# Fitting a helical minibinder to tRNA-specific adenosine deaminase

How do you cover a greasy patch that has charges along its rim? That is the problem posed by this site on tRNA-specific adenosine deaminase. A helix displays leucines and methionines, a strand beside it offers backbone for hydrogen bonding, and arginines and a glutamate border the patch.

Here is the target: MNRISWDDLFMEMARLMARRSTCLRRQVGAVLVKDNRAVASGYNGPPSGMAHCADLGGCLREKLGVPSGERQELCRALHAEQNAILQLAITGLSGTGATLYVTHYPCFTCAKMLAQLGVRRIVYAEGYPDEFAARFLEETGVEICRYVSS

And here is our starting binder, with 65 residues: YDMDEDDEEQHENFMRVFNFIEENWDKFDEDELDELLELLMEAMRNGFDEEEWDELWEEFEEILS

Predicted starting complex, target first:
């Protein structure tokens, strides 16, 4: 029997956050961690207090037939990574040096934001590398690896 | 700093909470789930001692009641 690692705990937390997502297409969760302490979390969804896609009769991108990951400007939801980053701003905490635990590989936009924040390590559970995000993270020296349970 | 007994106990406490939330997920409404996850984030942020874990469990039970 393998011992439970900090990566196991924080990835499980990210999975729980993902279950709270109201997105009809994909549920994503994220946790930012410094020194084995969680400093921020998020799941993809609209800003707090706004109606969710299910309440509005469905996902606009889905109704328009837009493939997953395209035309994100049509979606009211923020990404899990974006919401976690914004939580730092709301609470006044720093994300510099953090490890991000996220249920799905980050898109290029999120990779840019995470690098600018000073994230040092990204651990993702599912999905495949976005070619542009992967190249960018390598150039900036941000480590990214697939989650492997203990 | 090799893992010690305190780290192992904290991991067990977190896994108990994760299992509790997953086993009882459908018993909570949306606001209760948000409250549970905020409490769990607080435990992960601050590091809880035994008394703080007991208080957390009391909060979970109160939410279910």
């Amino acid at each position: 029997m393998n011992r439970i690692s900090w990566d196991d705990l924080f990835m499980e937390m990210a999975r729980l956050m993902a279950r709270r997502s109201t997105c009809l297409r994909r549920q994503v969760g994220a946790v930012l961690v410094k020194d084995n302490r969680a400093v921020a979390s998020g799941y993809n969804g609209p800003p707090s207090g706004m109606a969710h896609c299910a309440d509005l009769g469905g996902c606009l991108r889905e109704k328009l037939g837009v493939p997953s990951g395209e035309r994100q400007e049509l979606c009211r939801a923020l990404h899990a990574e974006q919401n976690a980053i914004l939580q730092l701003a709301i609470t006044g905490l720093s994300g510099t040096g953090a490890t991000l635990y996220v249920t799905h590989y980050p898109c290029f936009t999120c990779a840019k934001m995470l690098a600018q924040l000073g994230v040092r390590r990204i651990v993702y559970a599912e999905g495949y590398p976005d070619e542009f995000a992967a190249r960018f993270l390598e150039e900036t020296g941000v480590e990214i690896c697939r989650y492997v349970s203990s | 700093y090799d893992m010690d007994e305190d780290d192992e106990e904290q991991h067990e406490n977190f896994m108990r909470v994760f299992n509790f939330i997953e086993e009882n997920w459908d018993k909570f409404d949306e606001d209760e789930l948000d409250e549970l996850l905020e409490l769990l984030m607080e435990a992960m942020r601050n590091g809880f001692d035994e008394e703080e874990w007991d208080e957390l469990w009391e909060e979970f039970e109160e939410i279910l009641s």

All the structures and outcomes that follow come from computation, not experiment.

The binder's first helix runs from target Ile4 past Leu9 and Leu16 to Arg19. Its second stretches from target Arg20 across Met13 to the strand at Ala38. We compare each variant with the baseline, the best design up to that point. Changes are always in the binder.

## p.Phe14Leu, p.Asp34Val, p.Leu40Gln and p.Arg45Tyr

In our computational screen, these changes are predicted to weaken binding severely. No reliable complex emerges. In the baseline, binder Phe14 and Leu40 cover target Leu9 and Met13, Asp34 pairs with target Arg20, and Arg45 hydrogen-bonds to the target Ala38 backbone. Removing a salt bridge while putting a polar amide against methionine could be costly, but we cannot single out one change.

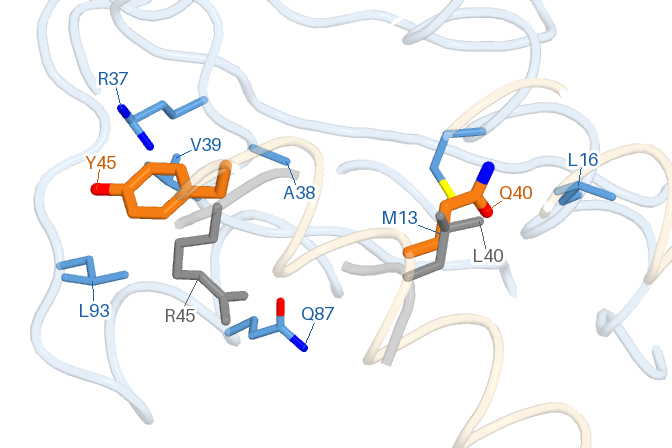
Here p.Arg45Tyr and p.Leu40Gln are laid onto the baseline pose near target Met13, Ala38 and Val39, with old side chains gray, new ones orange and target residues blue. These views use one predicted model apiece and draw its polar contacts as dashes; the text follows the consensus of the predictions, so the two can differ.

## p.Glu30Asp

If p.Glu30Asp is introduced, predicted binding stays about the same. This second-helix residue keeps its packing, backbone hydrogen bond and salt bridge with target Arg20. The flexible arginine can presumably reach either acid. We keep the glutamate.

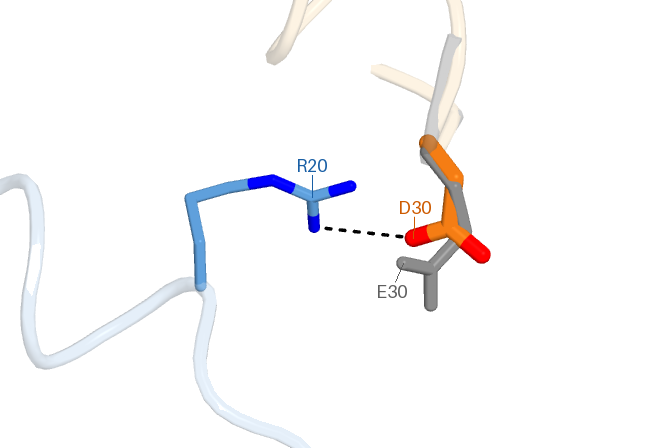
This is p.Glu30Asp beside target Arg20.

## p.His11Tyr

The predicted effect of p.His11Tyr on binding is neutral. In the first helix, histidine hydrogen-bonds to the target Ile4 backbone and touches Ile4, Ser5, Trp6 and Leu9. Tyrosine retains only the packing against Ile4 and Leu9. Its larger ring may make up for the lost bond, but the baseline stands.

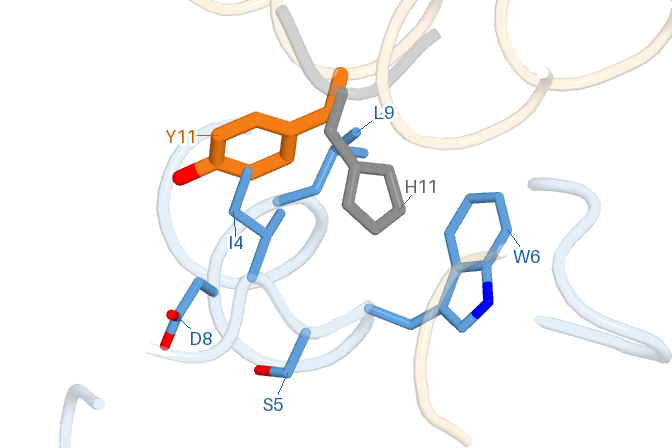
We see p.His11Tyr among target Ile4, Ser5, Trp6 and Leu9.

## p.Gly47Arg

It would seem that p.Gly47Arg leaves predicted affinity much lower. The glycine, in a binder loop, has no steady target contact. Arginine lands against target Arg37, positive beside positive, and binder Phe18 loses touch with target Leu9 and Met13. Repulsion is a likely cause, though the loop may also need glycine's backbone freedom.

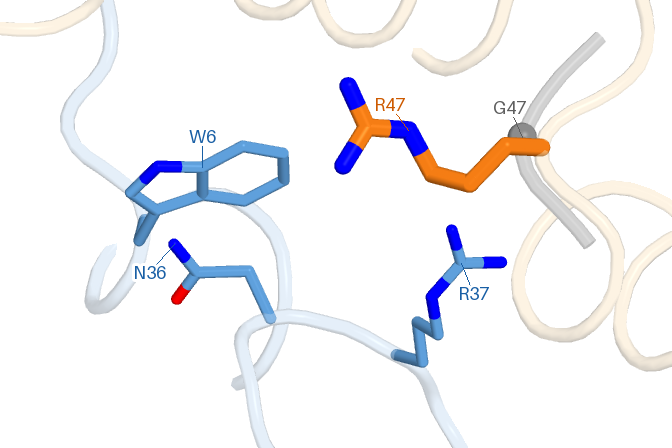
This view shows p.Gly47Arg with target Trp6, Asn36 and Arg37.

## p.Asp7Glu, p.His11Tyr, p.Phe18Ile and p.Asp26Glu

Following these first-helix changes, the complex shows improved predicted binding, and this variant becomes the baseline. Binder Asp7 only grazes target Trp6, whereas the longer glutamate packs against it and hydrogen-bonds to target Asn36. Tyr11 now covers target Ile4, Ser5, Trp6 and Leu9, bonding to the Ser5 backbone in place of Ile4's.

Binder Ile18 keeps phenylalanine's contacts with target Glu12, Met13 and Leu16 but gives up Leu9. Position 26 has no steady contact either way. Since tyrosine alone is neutral, the gain probably needs at least one of its companions.

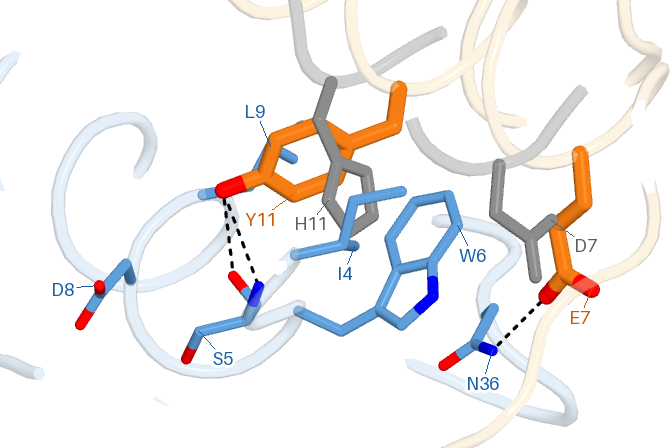
Here are p.His11Tyr and p.Asp7Glu with target Ile4, Ser5, Trp6 and Asn36.

## p.Gly47Arg

In our screen, p.Gly47Arg on the new baseline is predicted to weaken binding severely. The glycine just brushes target Arg37, and with arginine there is no dependable pose to inspect. The same charge conflict or loop strain could be responsible.

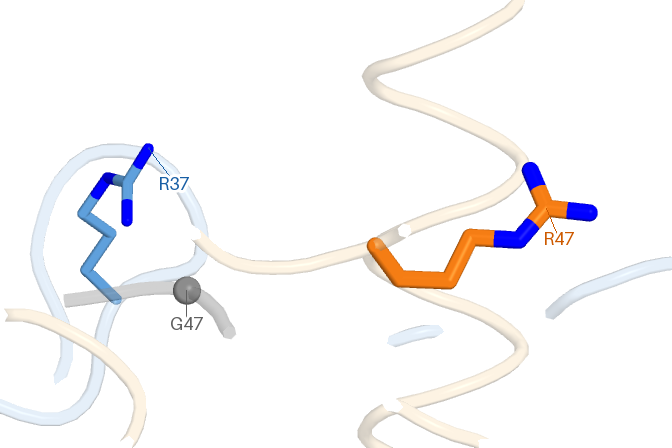
Here p.Gly47Arg is laid onto the baseline pose beside target Arg37.

## p.Arg45Ala

If p.Arg45Ala is introduced, binding is expected to weaken. At the end of the second helix, this arginine only skims target Arg37, Ala38, Val39 and Leu93, and alanine skims just Arg37 and Ala38. Farther away, binder Tyr11 loses its bond to target Ser5. Such light local contacts do not readily explain the decline.

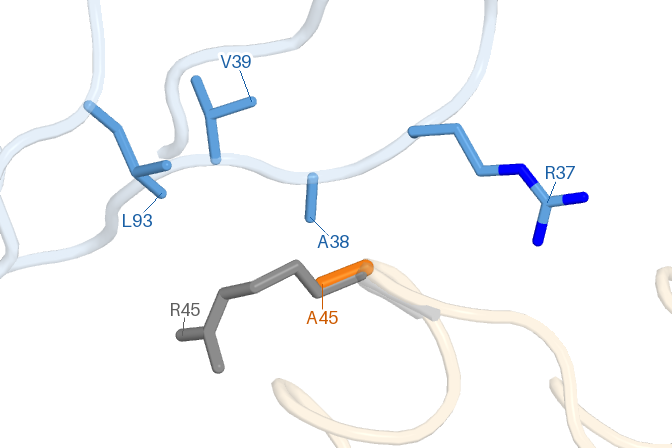
This is p.Arg45Ala near target Arg37, Ala38, Val39 and Leu93.

## p.Glu7Asp, p.Phe14Trp, p.Glu30Lys and p.Leu37Glu

The computed effect of these changes on binding is negative. Binder Asp7 trades the hydrogen bond with target Asn36 for a salt bridge with Arg37, which Trp14 also reaches. Lys30 brings positive charge close to target Arg20. Glu37 pairs with that arginine and touches target Met17, but gives up leucine's contact with Leu16.

Why don't new salt bridges help? Perhaps repulsion and the cost of pulling a carboxylate out of water outweigh them, although the changes are not tested separately.

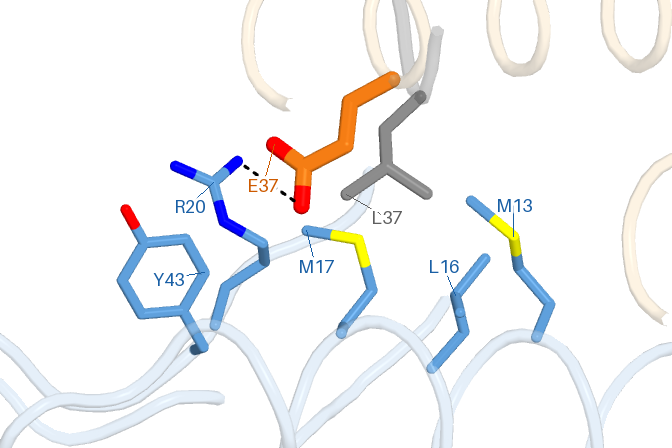
We see p.Leu37Glu among target Met13, Leu16, Met17 and Arg20.

## p.Glu22Asp

It would seem that p.Glu22Asp leaves predicted affinity higher, and we carry it forward. In the first helix, the glutamate rests on target Leu16 but lies close to target Glu12, another negative charge. Aspartate keeps the Leu16 contact, escapes Glu12, and gains a salt bridge and a backbone hydrogen bond with target Arg19. Binder Glu7 also picks up a hydrogen bond to target Trp6.

Notice that the charge is the same. Removing one methylene apparently exchanges a repulsive neighbor for an attractive one.

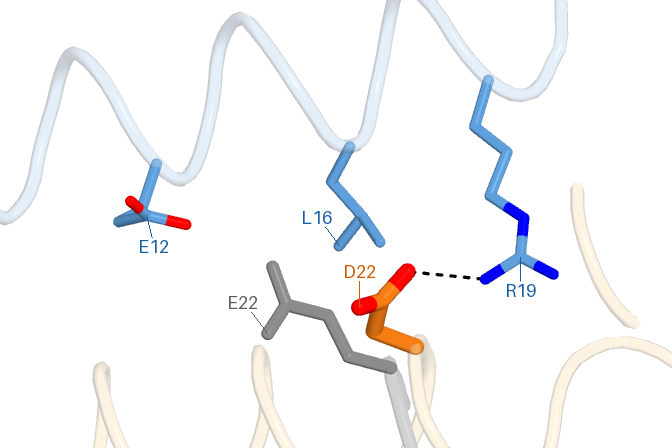
This view shows p.Glu22Asp with target Glu12, Leu16 and Arg19.

## p.Trp25Glu, p.Glu30Asp, p.Leu40Val and p.Met41Ser

Following these changes, the complex shows greatly impaired predicted binding. The model finds no convincing arrangement. In the baseline, binder Trp25 spans target Leu16, Arg19 and Arg20, while Leu40 and Met41 cover target Met13, with Met41 extending to the strand. Shrinking them all probably removes too much nonpolar surface. Position 30, against target Arg20, is a less likely culprit, since aspartate alone is tolerated in the starting design.

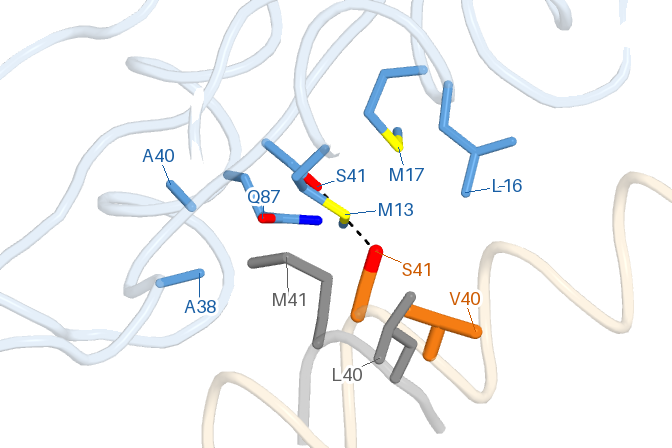
Here p.Met41Ser and p.Leu40Val appear with target Met13, Ala38, Ala40 and Ser41.

## p.Ile18Val, p.Asp22Glu, p.Glu30Leu and p.Leu33Met

In our screen, this combination is predicted to weaken binding sharply. The smaller binder Val18 no longer reaches target Met13. Glu22 abandons target Arg19 and returns to Glu12, undoing the last gain. Leu30 and Met33 both lie against target Arg20, but neither can complement its charge. The reversal at position 22 probably contributes, though its share is unknown.

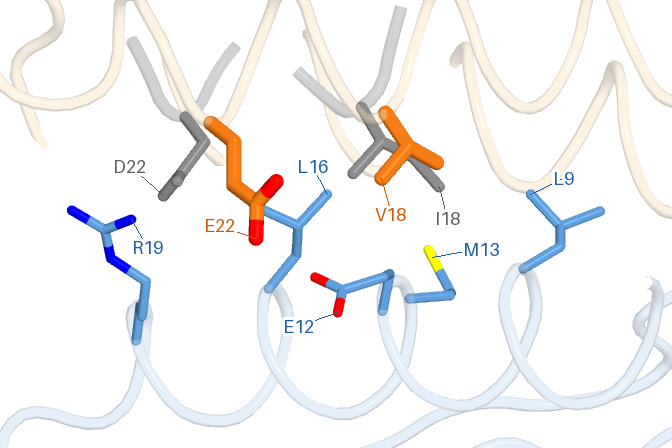
These are p.Ile18Val and p.Asp22Glu near target Glu12, Met13, Leu16 and Arg19.

## p.Arg45Met

If p.Arg45Met is introduced, predicted binding weakens. Methionine preserves the backbone hydrogen bond that binder Arg45 now makes with target Arg37, and it adds packing against target Val39 and Leu93. At the far end, binder Glu7 loses its bond to target Trp6, and Tyr11 slips off target Ser5. More local contact, then, does not guarantee a better design.

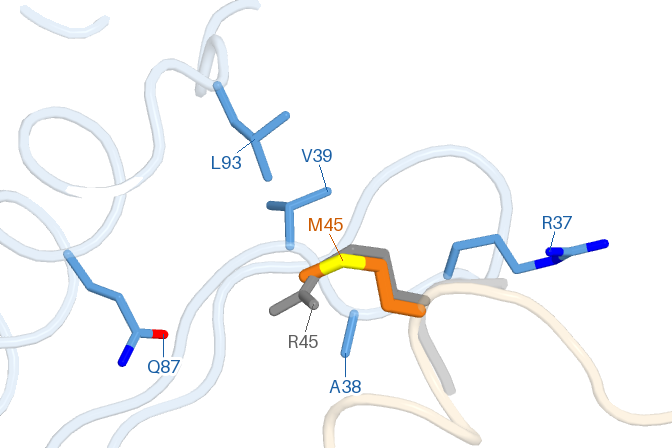
We see p.Arg45Met beside target Arg37, Val39 and Leu93.

## p.Phe14Met, p.Glu23Lys, p.Glu35Tyr and p.Met44Leu

The predicted effect of these changes on binding is neutral, so the baseline stays. Binder Met14 holds target Leu9 but releases Trp6. Leu44 loses target Leu9 and Phe10, yet keeps Met13 and the backbone-to-backbone hydrogen bond with Ala38. Positions 23 and 35 make no steady target contact before or after. The interface may cope because both contacting replacements remain hydrophobic.

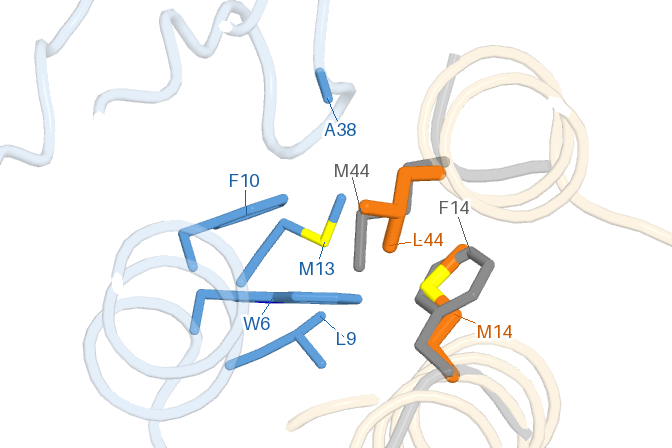
Here are p.Met44Leu and p.Phe14Met with target Trp6, Leu9, Phe10, Met13 and Ala38.

## p.Arg45Ala

It would seem that p.Arg45Ala, on the current baseline, leaves predicted affinity lower. Alanine retains the backbone bond to target Arg37. Binder Glu7 loses its bond to target Trp6, but so does the preceding neutral variant. With both alanine and methionine falling short, arginine's charge may matter in a way these contacts do not reveal.

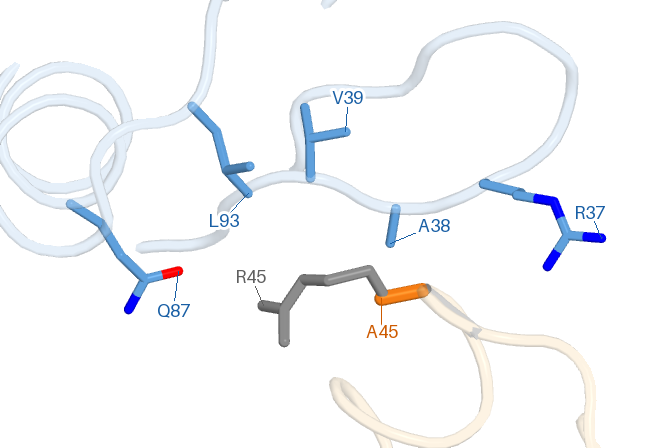
This is p.Arg45Ala near target Arg37, Ala38 and Val39.

## p.Asp22Phe, p.Asp34Gly, p.Met41Ile and p.Arg45Leu

Following these changes, the complex shows severely impaired predicted binding. No trustworthy structure results. The variant removes the binder acids that pair with target Arg19 and Arg20, and replaces Met41 and Arg45 along the target strand. Glycine may also destabilize the second helix. Any of these could contribute.

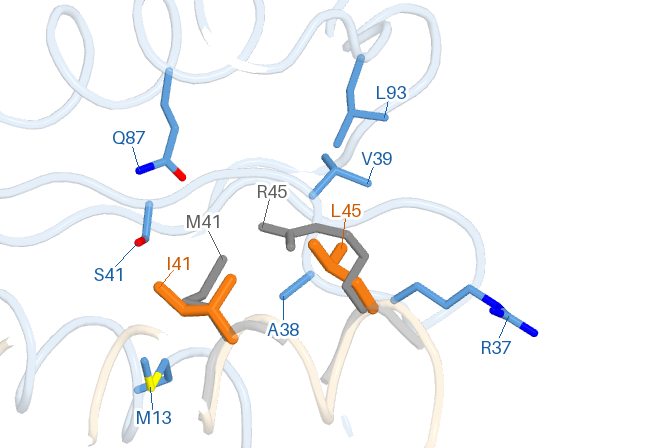
Here p.Met41Ile and p.Arg45Leu are laid onto the baseline pose near target Met13, Arg37, Ala38 and Ser41.

## p.Ile18Trp, p.Trp25Asp, p.Leu33Trp and p.Met44Leu

In our screen, these changes are predicted to weaken binding drastically. The binder's placement becomes uncertain. Tryptophans could crowd position 18, against target Met13 and Leu16, and position 33, near target Arg20. Meanwhile, Asp25 removes the broad ring covering target Leu16, Arg19 and Arg20. Leu44 is less suspect, having appeared in a neutral variant.

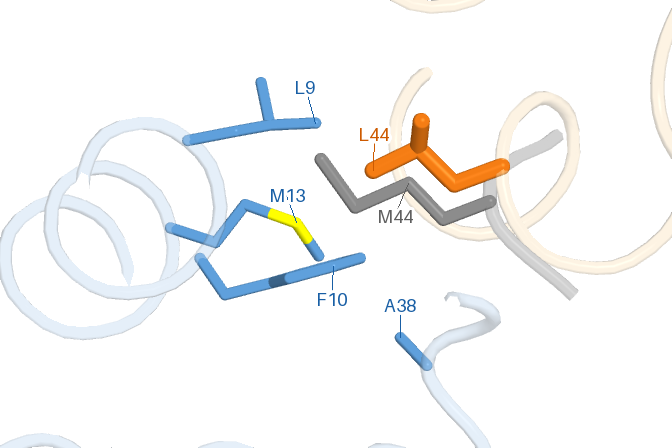
This view shows p.Met44Leu with target Leu9, Phe10, Met13 and Ala38.

## p.Met44Arg

If p.Met44Arg is introduced, binding is expected to weaken. The methionine nestles among target Leu9, Phe10, Met13 and Ala38. Arginine reaches target Trp6 and bonds to the Asn36 backbone, but loses Leu9 and the backbone pairing with Ala38. That lost pairing, together with a charge in a nonpolar hollow, plausibly explains the decline.

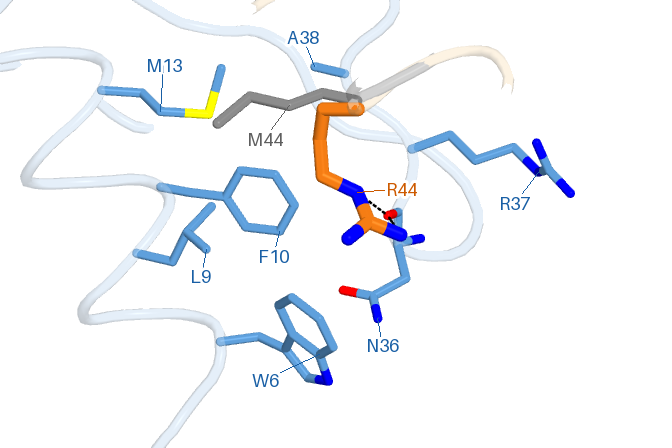
We see p.Met44Arg among target Trp6, Leu9, Phe10, Asn36 and Ala38.

## What this target asks of a binder

The best design carries p.Asp7Glu, p.His11Tyr, p.Phe18Ile, p.Glu22Asp and p.Asp26Glu. It is predicted to bind better than the starting design, with a confidently modelled interface.

Here is its sequence: YDMDEDEEEQYENFMRVINFIDENWEKFDEDELDELLELLMEAMRNGFDEEEWDELWEEFEEILS

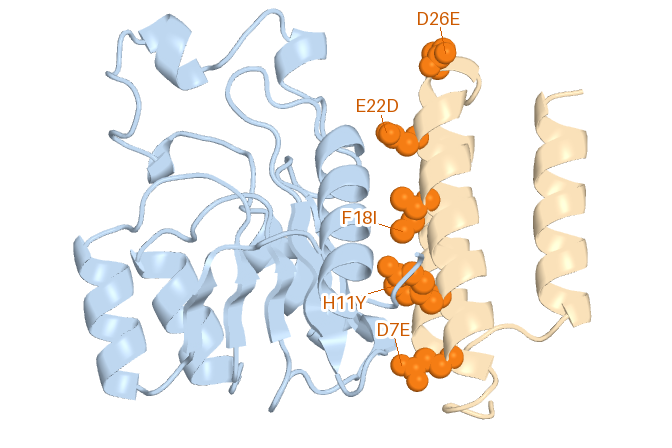
The whole final complex shows the target in pale blue and the binder in pale orange, with side chains that differ from the start as orange spheres.

The predictions favor a hydrophobic center. Binder Phe14, Ile18, Leu37, Leu40, Met41 and Met44 cover the target surface around Leu9, Met13 and Leu16, and Met44 also pairs its backbone with target Ala38. Binder Trp25 extends that cover to the target arginines. Much of this evidence comes from grouped changes, so individual contributions remain uncertain.

At the rim, the predictions favor well-placed acids: a short Asp22 for target Arg19, and Asp34 for target Arg20, with either acid tolerated at position 30. Binder Glu7 and Tyr11, adopted as part of a group, supply packing and hydrogen bonds around target Ser5 and Trp6. Binder Arg45 is preferred over alanine or methionine, for reasons that remain unclear.

Finally, the predictions argue against stripping large side chains from the center, putting charge into the hollow at binder position 44, and placing like charges together, whether glutamate at position 22 beside target Glu12 or arginine in place of Gly47 beside target Arg37.